The starting design was a 91-residue minibinder that rested its first and fourth helices against a DUF5659 domain-containing protein from Geobacteraceae.

Target: MRTEDIDLAAAIVASTGHQPTLSKTPSRHLQTFTFPDDAPIMAAAARFASGELVISAKHLLSCRSMLYRQMRGAR

Starting design: DKKKKKLRIGKHYLFKIFRRNFGASHDPREAERVDRLADAFKAADSPEDQRRIVDELDTLAATFKDPDTRRFARSALRLARDILDLLDDLA

Computed backbone of the complex, before any changes:
Amino acid sequence: MRTEDIDLAAAIVASTGHQPTLSKTPSRHLQTFTFPDDAPIMAAAARFASGELVISAKHLLSCRSMLYRQMRGAR
Amino acid sequence: DKKKKKLRIGKHYLFKIFRRNFGASHDPREAERVDRLADAFKAADSPEDQRRIVDELDTLAATFKDPDTRRFARSALRLARDILDLLDDLA
């Protein structure tokens, strides 16, 4: 599962604990967050996208900040 | 009702992802076809019609020349199927 949406990636980390692999796709501007296509990860992504994901707002924002720092450090 | 509201929220997110992930194509004809299908997806009012449109997007994406665009399109289509499955389960 590939995404450039840091908000989606943070939601997956916050709800599953699974860390993404960060990479740069040469034809694209943004960093790519890659997760395995495991059922818990795909379920978290679907819940986030549909507005069904219930998690601590502080935890989500912490995960997003962590990913943002990783994204900048991976340059 | 709640199911219709969740369908509307999921449709909006998928519409954005379809345009972002498929819109990296530099071919204007591919982009126009994607926009028509994304609009049809947004306008669709049944999960069956939305699944049919996802299948059409999958067929279209297989013809894209850029392999990165194909990979991002595939990820968006998998997520779309999972959202539709989730909404059916919440019914």

On the first helix, binder Lys6 formed a salt bridge with target Glu52, and binder Tyr13 hydrogen-bonded to target Asp5. On the fourth, binder Phe72 lay against target Glu4, Arg28 and Thr32, while binder Leu79, Ile83 and Leu86 covered an alanine-rich target helix.

All structures and binding effects here came from computational prediction, not measurement. Each mutant was built from the incumbent, the best design so far, and compared with it. Substituted positions always belong to the binder.

## Mutant 1: positions 75 and 78

Tryptophan in place of Ser75 and tyrosine in place of Arg78 gave a predicted regression from the starting design. The serine had hydrogen-bonded to the backbone of target Arg2, and the arginine had paired with target Asp37. The mutant could not be placed reliably, perhaps because bulky rings suited neither polar role.

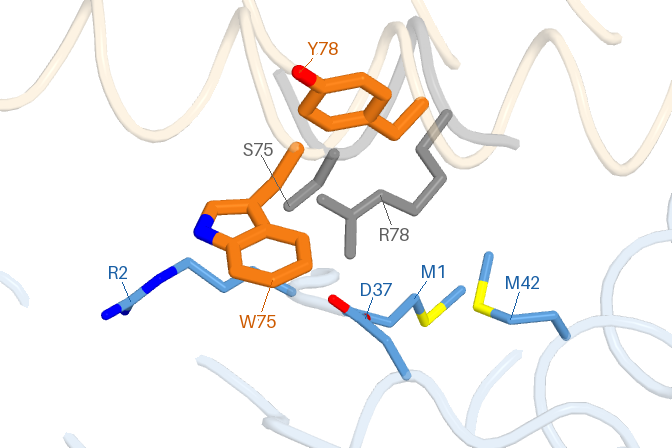
Tryptophan 75 and tyrosine 78, laid onto the earlier pose near target Arg2 and Asp37, with old side chains gray, new ones orange and target residues blue. Only one of the repeated predictions is pictured each time, with dashes for its possible hydrogen bonds; the text goes by what most predictions agree on, which may be fewer bonds.

## Mutant 2: positions 5, 6 and 9

The binder bearing arginine in place of both Lys5 and Lys6, and leucine in place of Ile9, was predicted to stick about as well as the incumbent. Arg6 preserved the salt bridge to target Glu52, and Leu9 still leaned on target Ser50, as befitted conservative substitutions. The incumbent stayed.

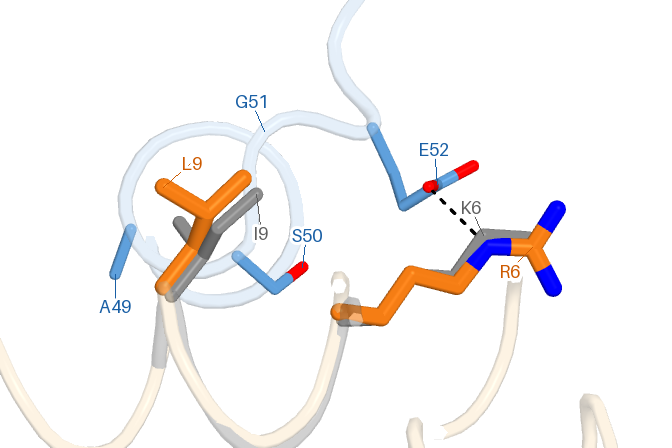
Arginine 6 and leucine 9 near target Ser50 and Glu52.

## Mutant 3: positions 6, 79 and 83

With histidine in place of Lys6, asparagine in place of Leu79 and proline in place of Ile83, predicted binding was weaker. No dependable pose emerged. Histidine is mostly uncharged, asparagine is a polar neighbor for target Ala45 and Ala46, and proline disrupts helices, so any could have been responsible.

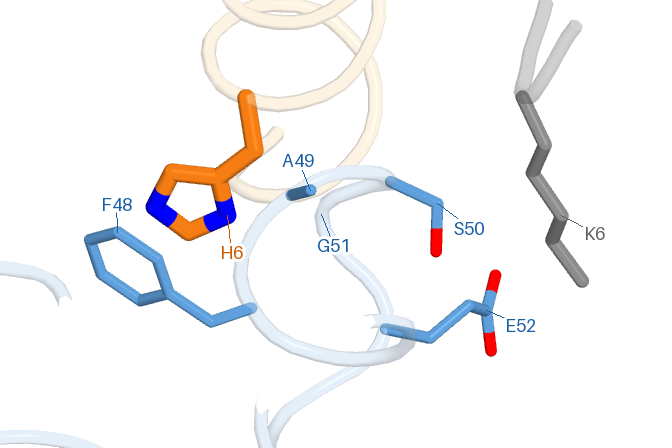
Histidine 6, laid onto the earlier pose near target Glu52.

## Mutant 4: positions 68, 72 and 86

When it came to isoleucine in place of Asp68, leucine in place of Phe72 and serine in place of Leu86, modelled binding got worse. The pose was uncertain. Isoleucine could not supply the aspartate's hydrogen bond to target Ser27, and the other substitutions shrank side chains that had lain against the target.

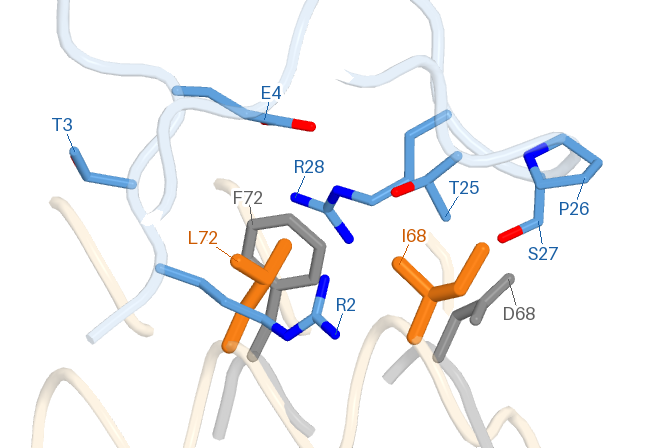
Isoleucine 68 and leucine 72, laid onto the earlier pose near target Glu4, Ser27 and Arg28.

## Mutant 5: positions 2, 25 and 86

Predicted binding after putting arginine in place of Lys2, threonine in place of Ser25 and phenylalanine in place of Leu86 was stronger. Only position 86 touched the target steadily, moving from Ala46 and Arg47 to Met42, Ala43 and Ala46. The ring may have covered that nonpolar patch better, though its effect was not isolated. This mutant became the incumbent.

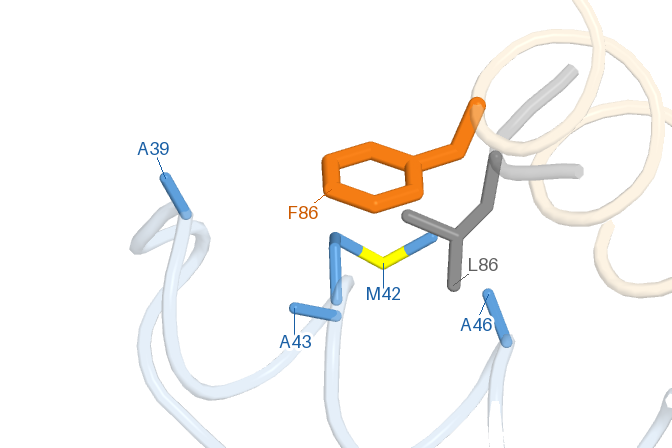
Phenylalanine 86 near target Met42, Ala43 and Ala46, with the old binder laid onto the new pose.

## Mutant 6: positions 10, 20 and 86

All told, the variant with glutamate in place of Gly10, tyrosine in place of Arg20 and asparagine in place of Phe86 was predicted to bind far more weakly. It found no convincing pose. Gly10 had shared a backbone hydrogen bond with target Ala49, an approach that a side chain might obstruct, and Arg20 had bonded to the backbone of target Glu4.

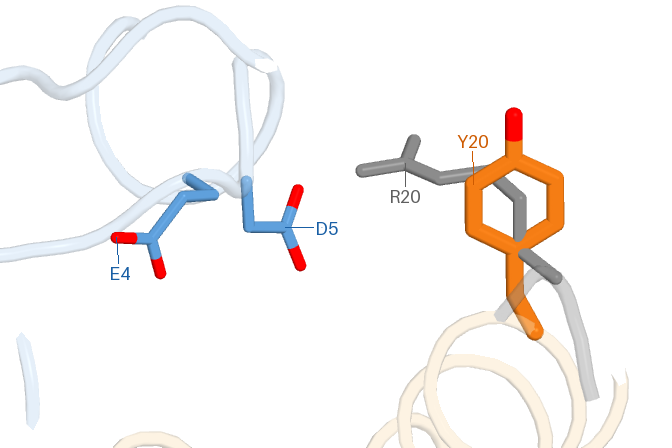
Tyrosine 20, laid onto the earlier pose near target Glu4 and Asp5.

## Mutant 7: positions 7 and 86

Isoleucine in place of Leu7 and alanine in place of Phe86 made essentially no predicted difference. Alanine reached only target Met42, while binder Leu90 gained contact with target Arg47. The ring thus appeared dispensable here, although the incumbent retained it.

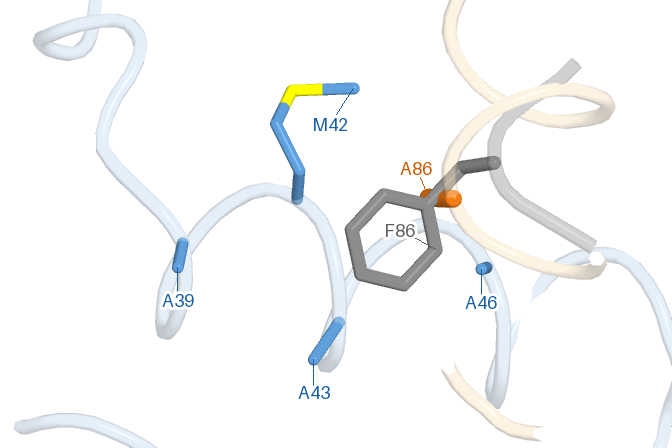
Alanine 86 near target Met42, Ala43 and Ala46.

## Mutant 8: positions 6 and 82

The binder bearing arginine in place of Lys6 and alanine in place of Asp82 was expected to stick better than the incumbent. The pose shifted. Arg6 restored a lapsed salt bridge to target Glu52, and Ala82 settled against target Met42, which the aspartate had only grazed. Removing a charge beside methionine plausibly helped, and both substitutions were carried forward.

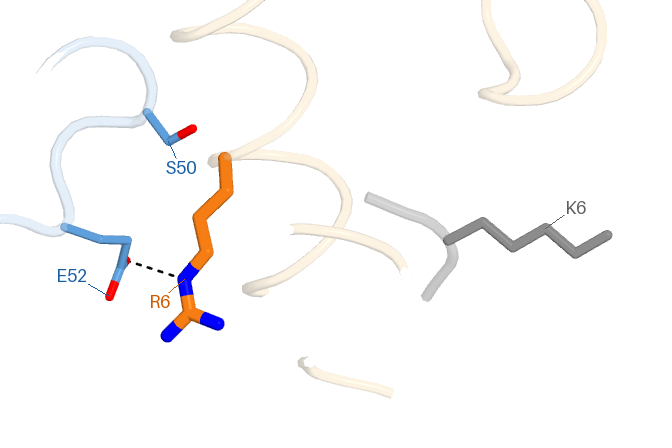
Arginine 6 near target Ser50 and Glu52, with the old binder laid onto the new pose.

## Mutant 9: positions 9 and 78

With leucine in place of Ile9 and methionine in place of Arg78, computed binding was about the same. Methionine gave up the salt bridge but lay against target Asp37 and Met42, perhaps an even trade. Neither substitution was adopted.

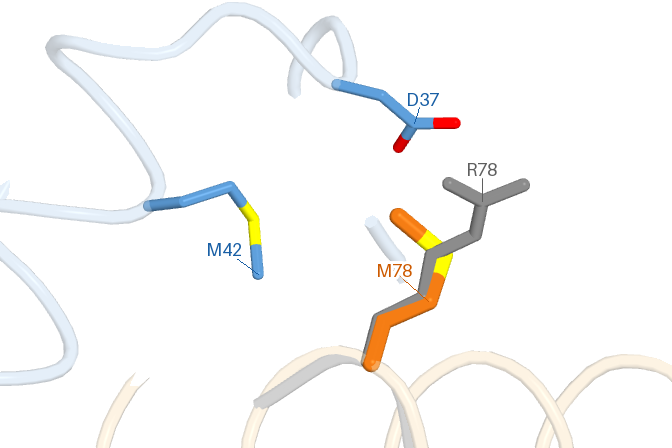
Methionine 78 near target Asp37 and Met42.

## Mutant 10: positions 20, 75 and 83

As for phenylalanine in place of Arg20, lysine in place of Ser75 and valine in place of Ile83, predicted binding got far worse. No trustworthy pose remained. Lysine may have crowded and repelled target Arg2, while valine offered less cover for target Ala46 and Ala49.

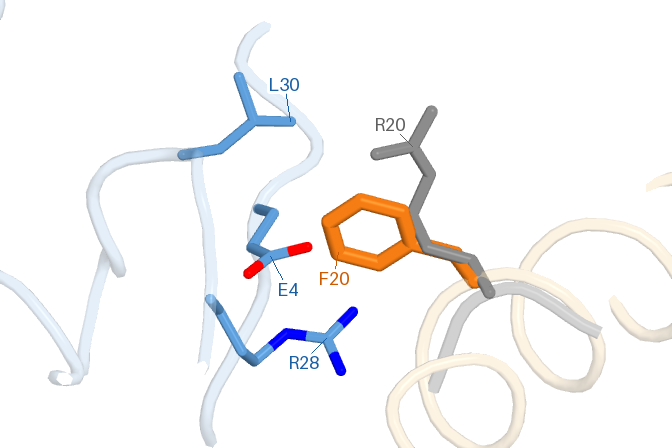
Phenylalanine 20, laid onto the earlier pose near target Glu4, Arg28 and Leu30.

## Mutant 11: positions 6, 79 and 86

Modelled binding after putting methionine in place of both Arg6 and Phe86, and phenylalanine in place of Leu79, was weaker. Phe79 reached beyond target Ala45 to Met1, Leu8 and Ala49, but Met6 could not form a salt bridge with target Glu52, and Met86 missed target Ser50 and Glu52. Broader contact at one position did not guarantee a better design.

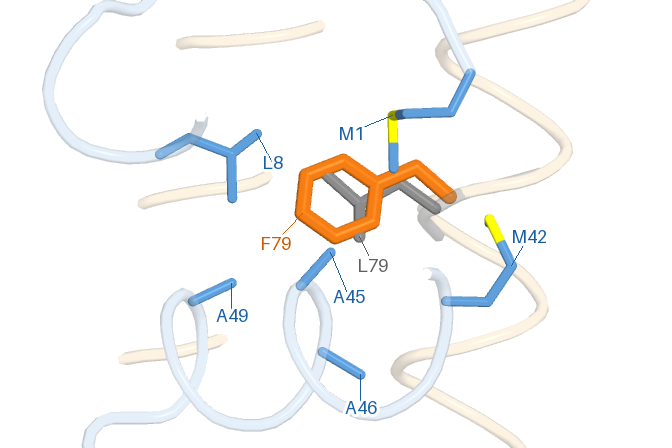
Phenylalanine 79 near target Met1, Leu8, Ala45 and Ala49.

## Mutant 12: positions 72, 89 and 91

Overall, the variant with glutamine in place of both Phe72 and Ala91, and alanine in place of Asp89, was predicted to bind more weakly. Glutamine merely brushed target Glu4, Thr25, Arg28 and Thr32, where the ring had nestled, and binder Asp68 lost its hydrogen bond to target Ser27. Positions 89 and 91 made no steady contact, leaving position 72 the likeliest cause.

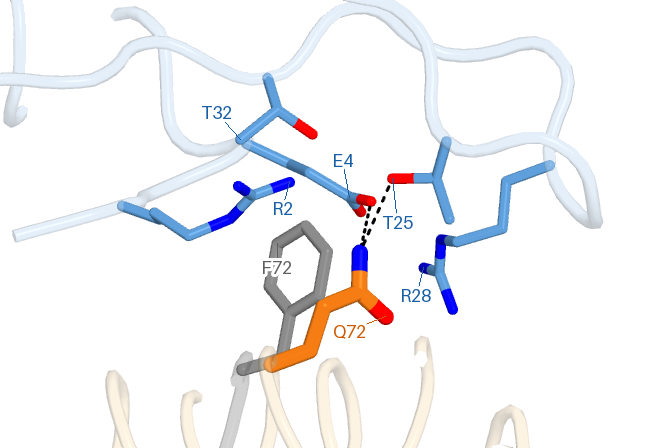
Glutamine 72 near target Glu4, Thr25, Arg28 and Thr32.

## Mutant 13: positions 7, 9 and 82

Glutamine in place of Leu7, leucine in place of Ile9 and valine in place of Ala82 gave a predicted improvement. Gln7 made no steady contact, and Leu9 had already appeared in mutants with unchanged outcomes. Valine's larger nonpolar surface against target Met42 was therefore a plausible explanation. All three entered the incumbent.

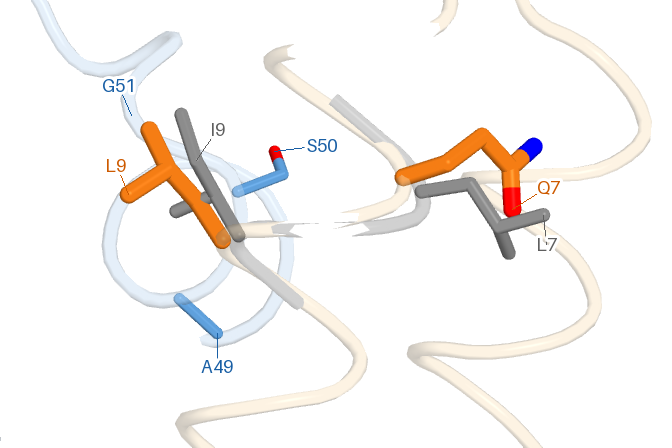
Glutamine 7 and leucine 9, with target Ala49, Ser50 and Gly51.

## Mutant 14: positions 5 and 58

The binder bearing arginine in place of Lys5 and glutamate in place of Asp58 was predicted to stick better. Unlike the lysine, Arg5 bonded to the backbone of target Gly51 and paired with target Glu52, while Glu58 stayed off the interface. Both were kept, though the same arginine had found no partner in mutant 2.

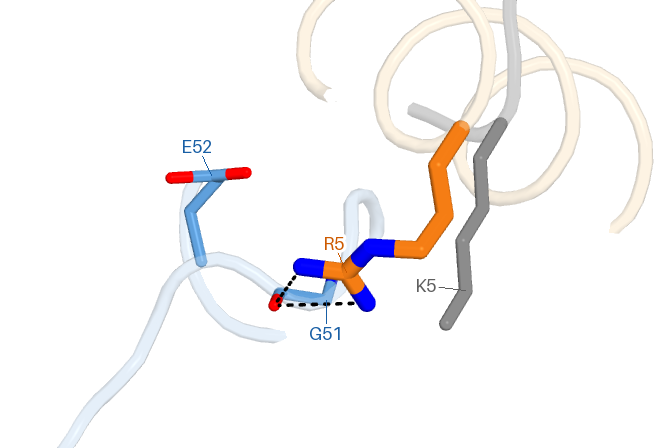
Arginine 5 near target Gly51 and Glu52.

## Mutant 15: positions 46, 69 and 71

With threonine in place of Ser46, serine in place of Thr69 and glutamate in place of Arg71, expected binding was stronger. Arg71 had pressed a like charge against target Arg2. Glutamate hardly touched that residue, but binder Asp68 now formed a salt bridge with it and a hydrogen bond to target Thr25. Relieved repulsion probably contributed, and this mutant took over.

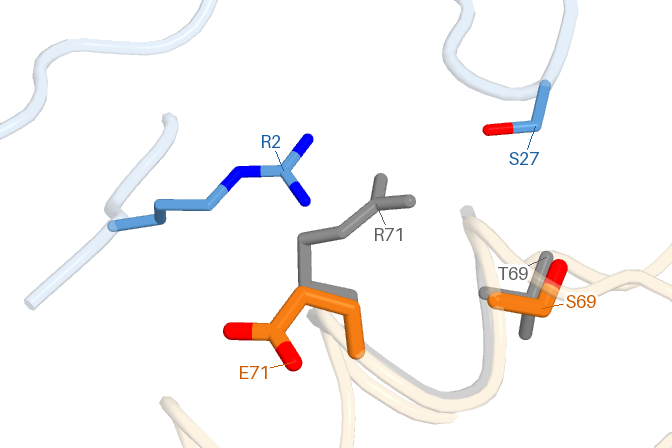
Serine 69 and glutamate 71 near target Ser27 and Arg2.

## Mutant 16: positions 4 and 17

When it came to glutamate in place of Lys4 and leucine in place of Ile17, predicted binding stayed about where it was. Neither position had a steady target partner before or after, and the incumbent stood.

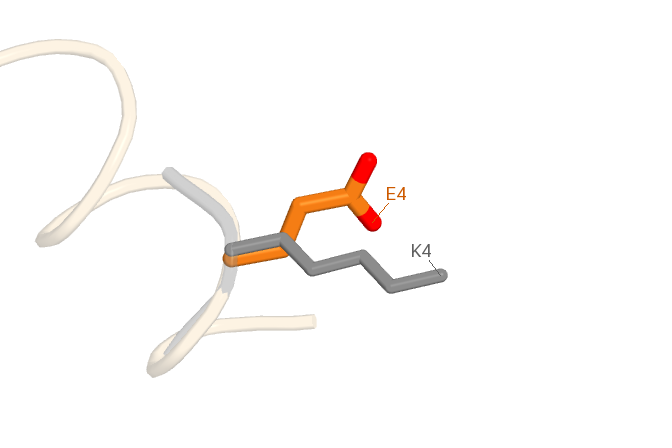
Glutamate 4, with no target residue close enough to draw.

## Mutant 17: positions 72 and 82

Computed binding after putting methionine in place of Phe72 and alanine in place of Val82 was weaker. Methionine kept target Arg2 and Glu4 but let go of Arg28 and Thr32, and binder Asp68 lost its bonds to target Arg2 and Thr25. A flexible chain seemed a poor stand-in for the ring, though the smaller residue against target Met42 may also have mattered.

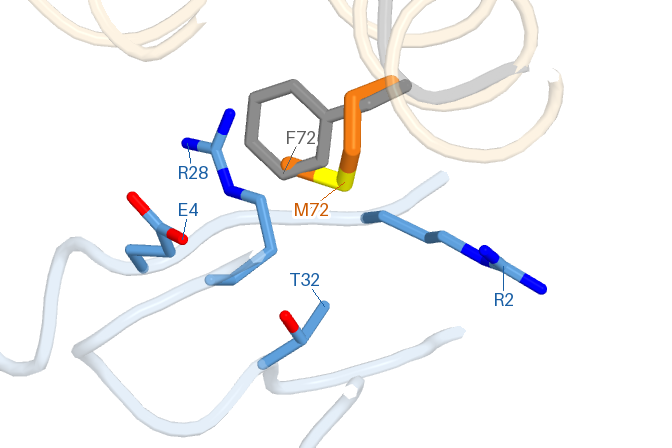
Methionine 72 near target Arg2, Glu4, Arg28 and Thr32.

## Mutant 18: positions 9, 21 and 82

All told, the variant with isoleucine in place of both Leu9 and Asn21, and alanine in place of Val82, was predicted to bind more weakly. Ile9 still met target Ser50, but position 21 lost its backbone hydrogen bond to target Arg28, and binder Asp68 again released target Arg2 and Thr25.

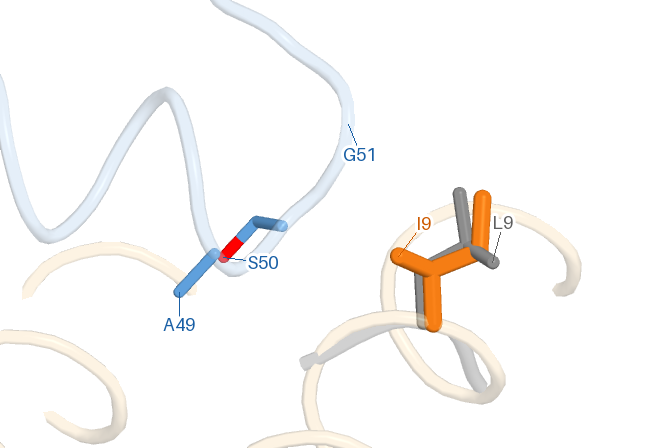
Isoleucine 9 near target Ala49, Ser50 and Gly51.

## Mutant 19: positions 72, 82 and 91

Methionine in place of Phe72, alanine in place of Val82 and glutamine in place of Ala91 gave a predicted regression. Methionine missed target Arg28, alanine only skimmed target Met42 and Ala46, and binder Asp68 lost its bonds to target Arg2, Thr25 and Ser27. Every return to Ala82 had fared worse, though always alongside other substitutions.

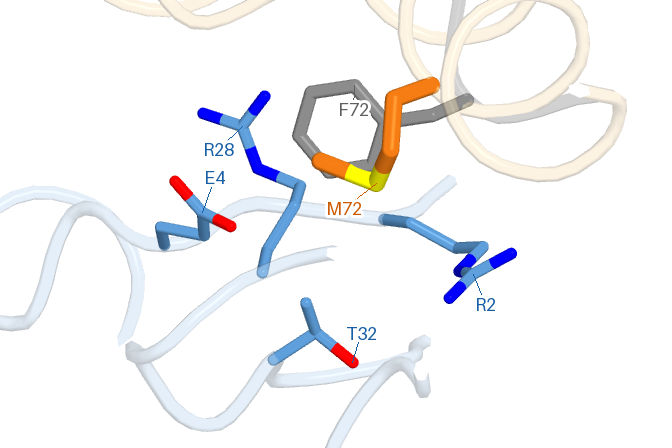
Methionine 72, this time combined with glutamine 91 and alanine 82, with target Arg2, Glu4, Arg28 and Thr32 drawn.

## What the target wanted

The best design was mutant 15, predicted to bind far better than the start, with a confidently modelled interface.

Final design: DRKKRRQRLGKHYLFKIFRRNFGATHDPREAERVDRLADAFKAADTPEDQRRIVDELETLAATFKDPDSREFARSALRLARVILDFLDDLA

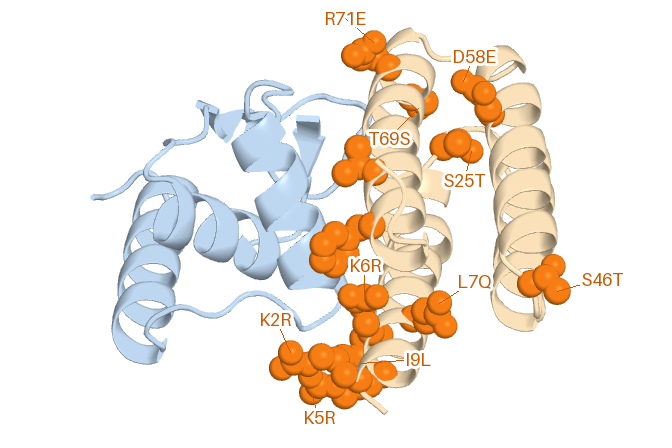
The final complex, with the target pale blue, the binder pale orange and side chains that differ from the start as orange spheres.

The predictions favored an aromatic ring at binder position 72, against target Arg2, Glu4, Arg28 and Thr32. Around it they favored Asp68 bonding to target Arg2, Thr25 and Ser27, a small polar Ser75, and no positive charge at position 71. Nonpolar Leu79, Val82, Ile83 and Phe86 suited the target's helical face from Met42 to Ser50, although position 86 tolerated alanine, and the salt bridge from position 78 to target Asp37 seemed replaceable.

On the first helix, the predictions favored arginines near target Glu52, with binder Arg2 supplying the salt bridge in the final model. Leucine or isoleucine at position 9 met target Ser50, and binder Tyr13 bonded to target Asp5. Judging from combined substitutions, the things to avoid were losing the ring at 72, bulk at 75, aromatics at 20, proline in the fourth helix, and polar side chains against the target's nonpolar face.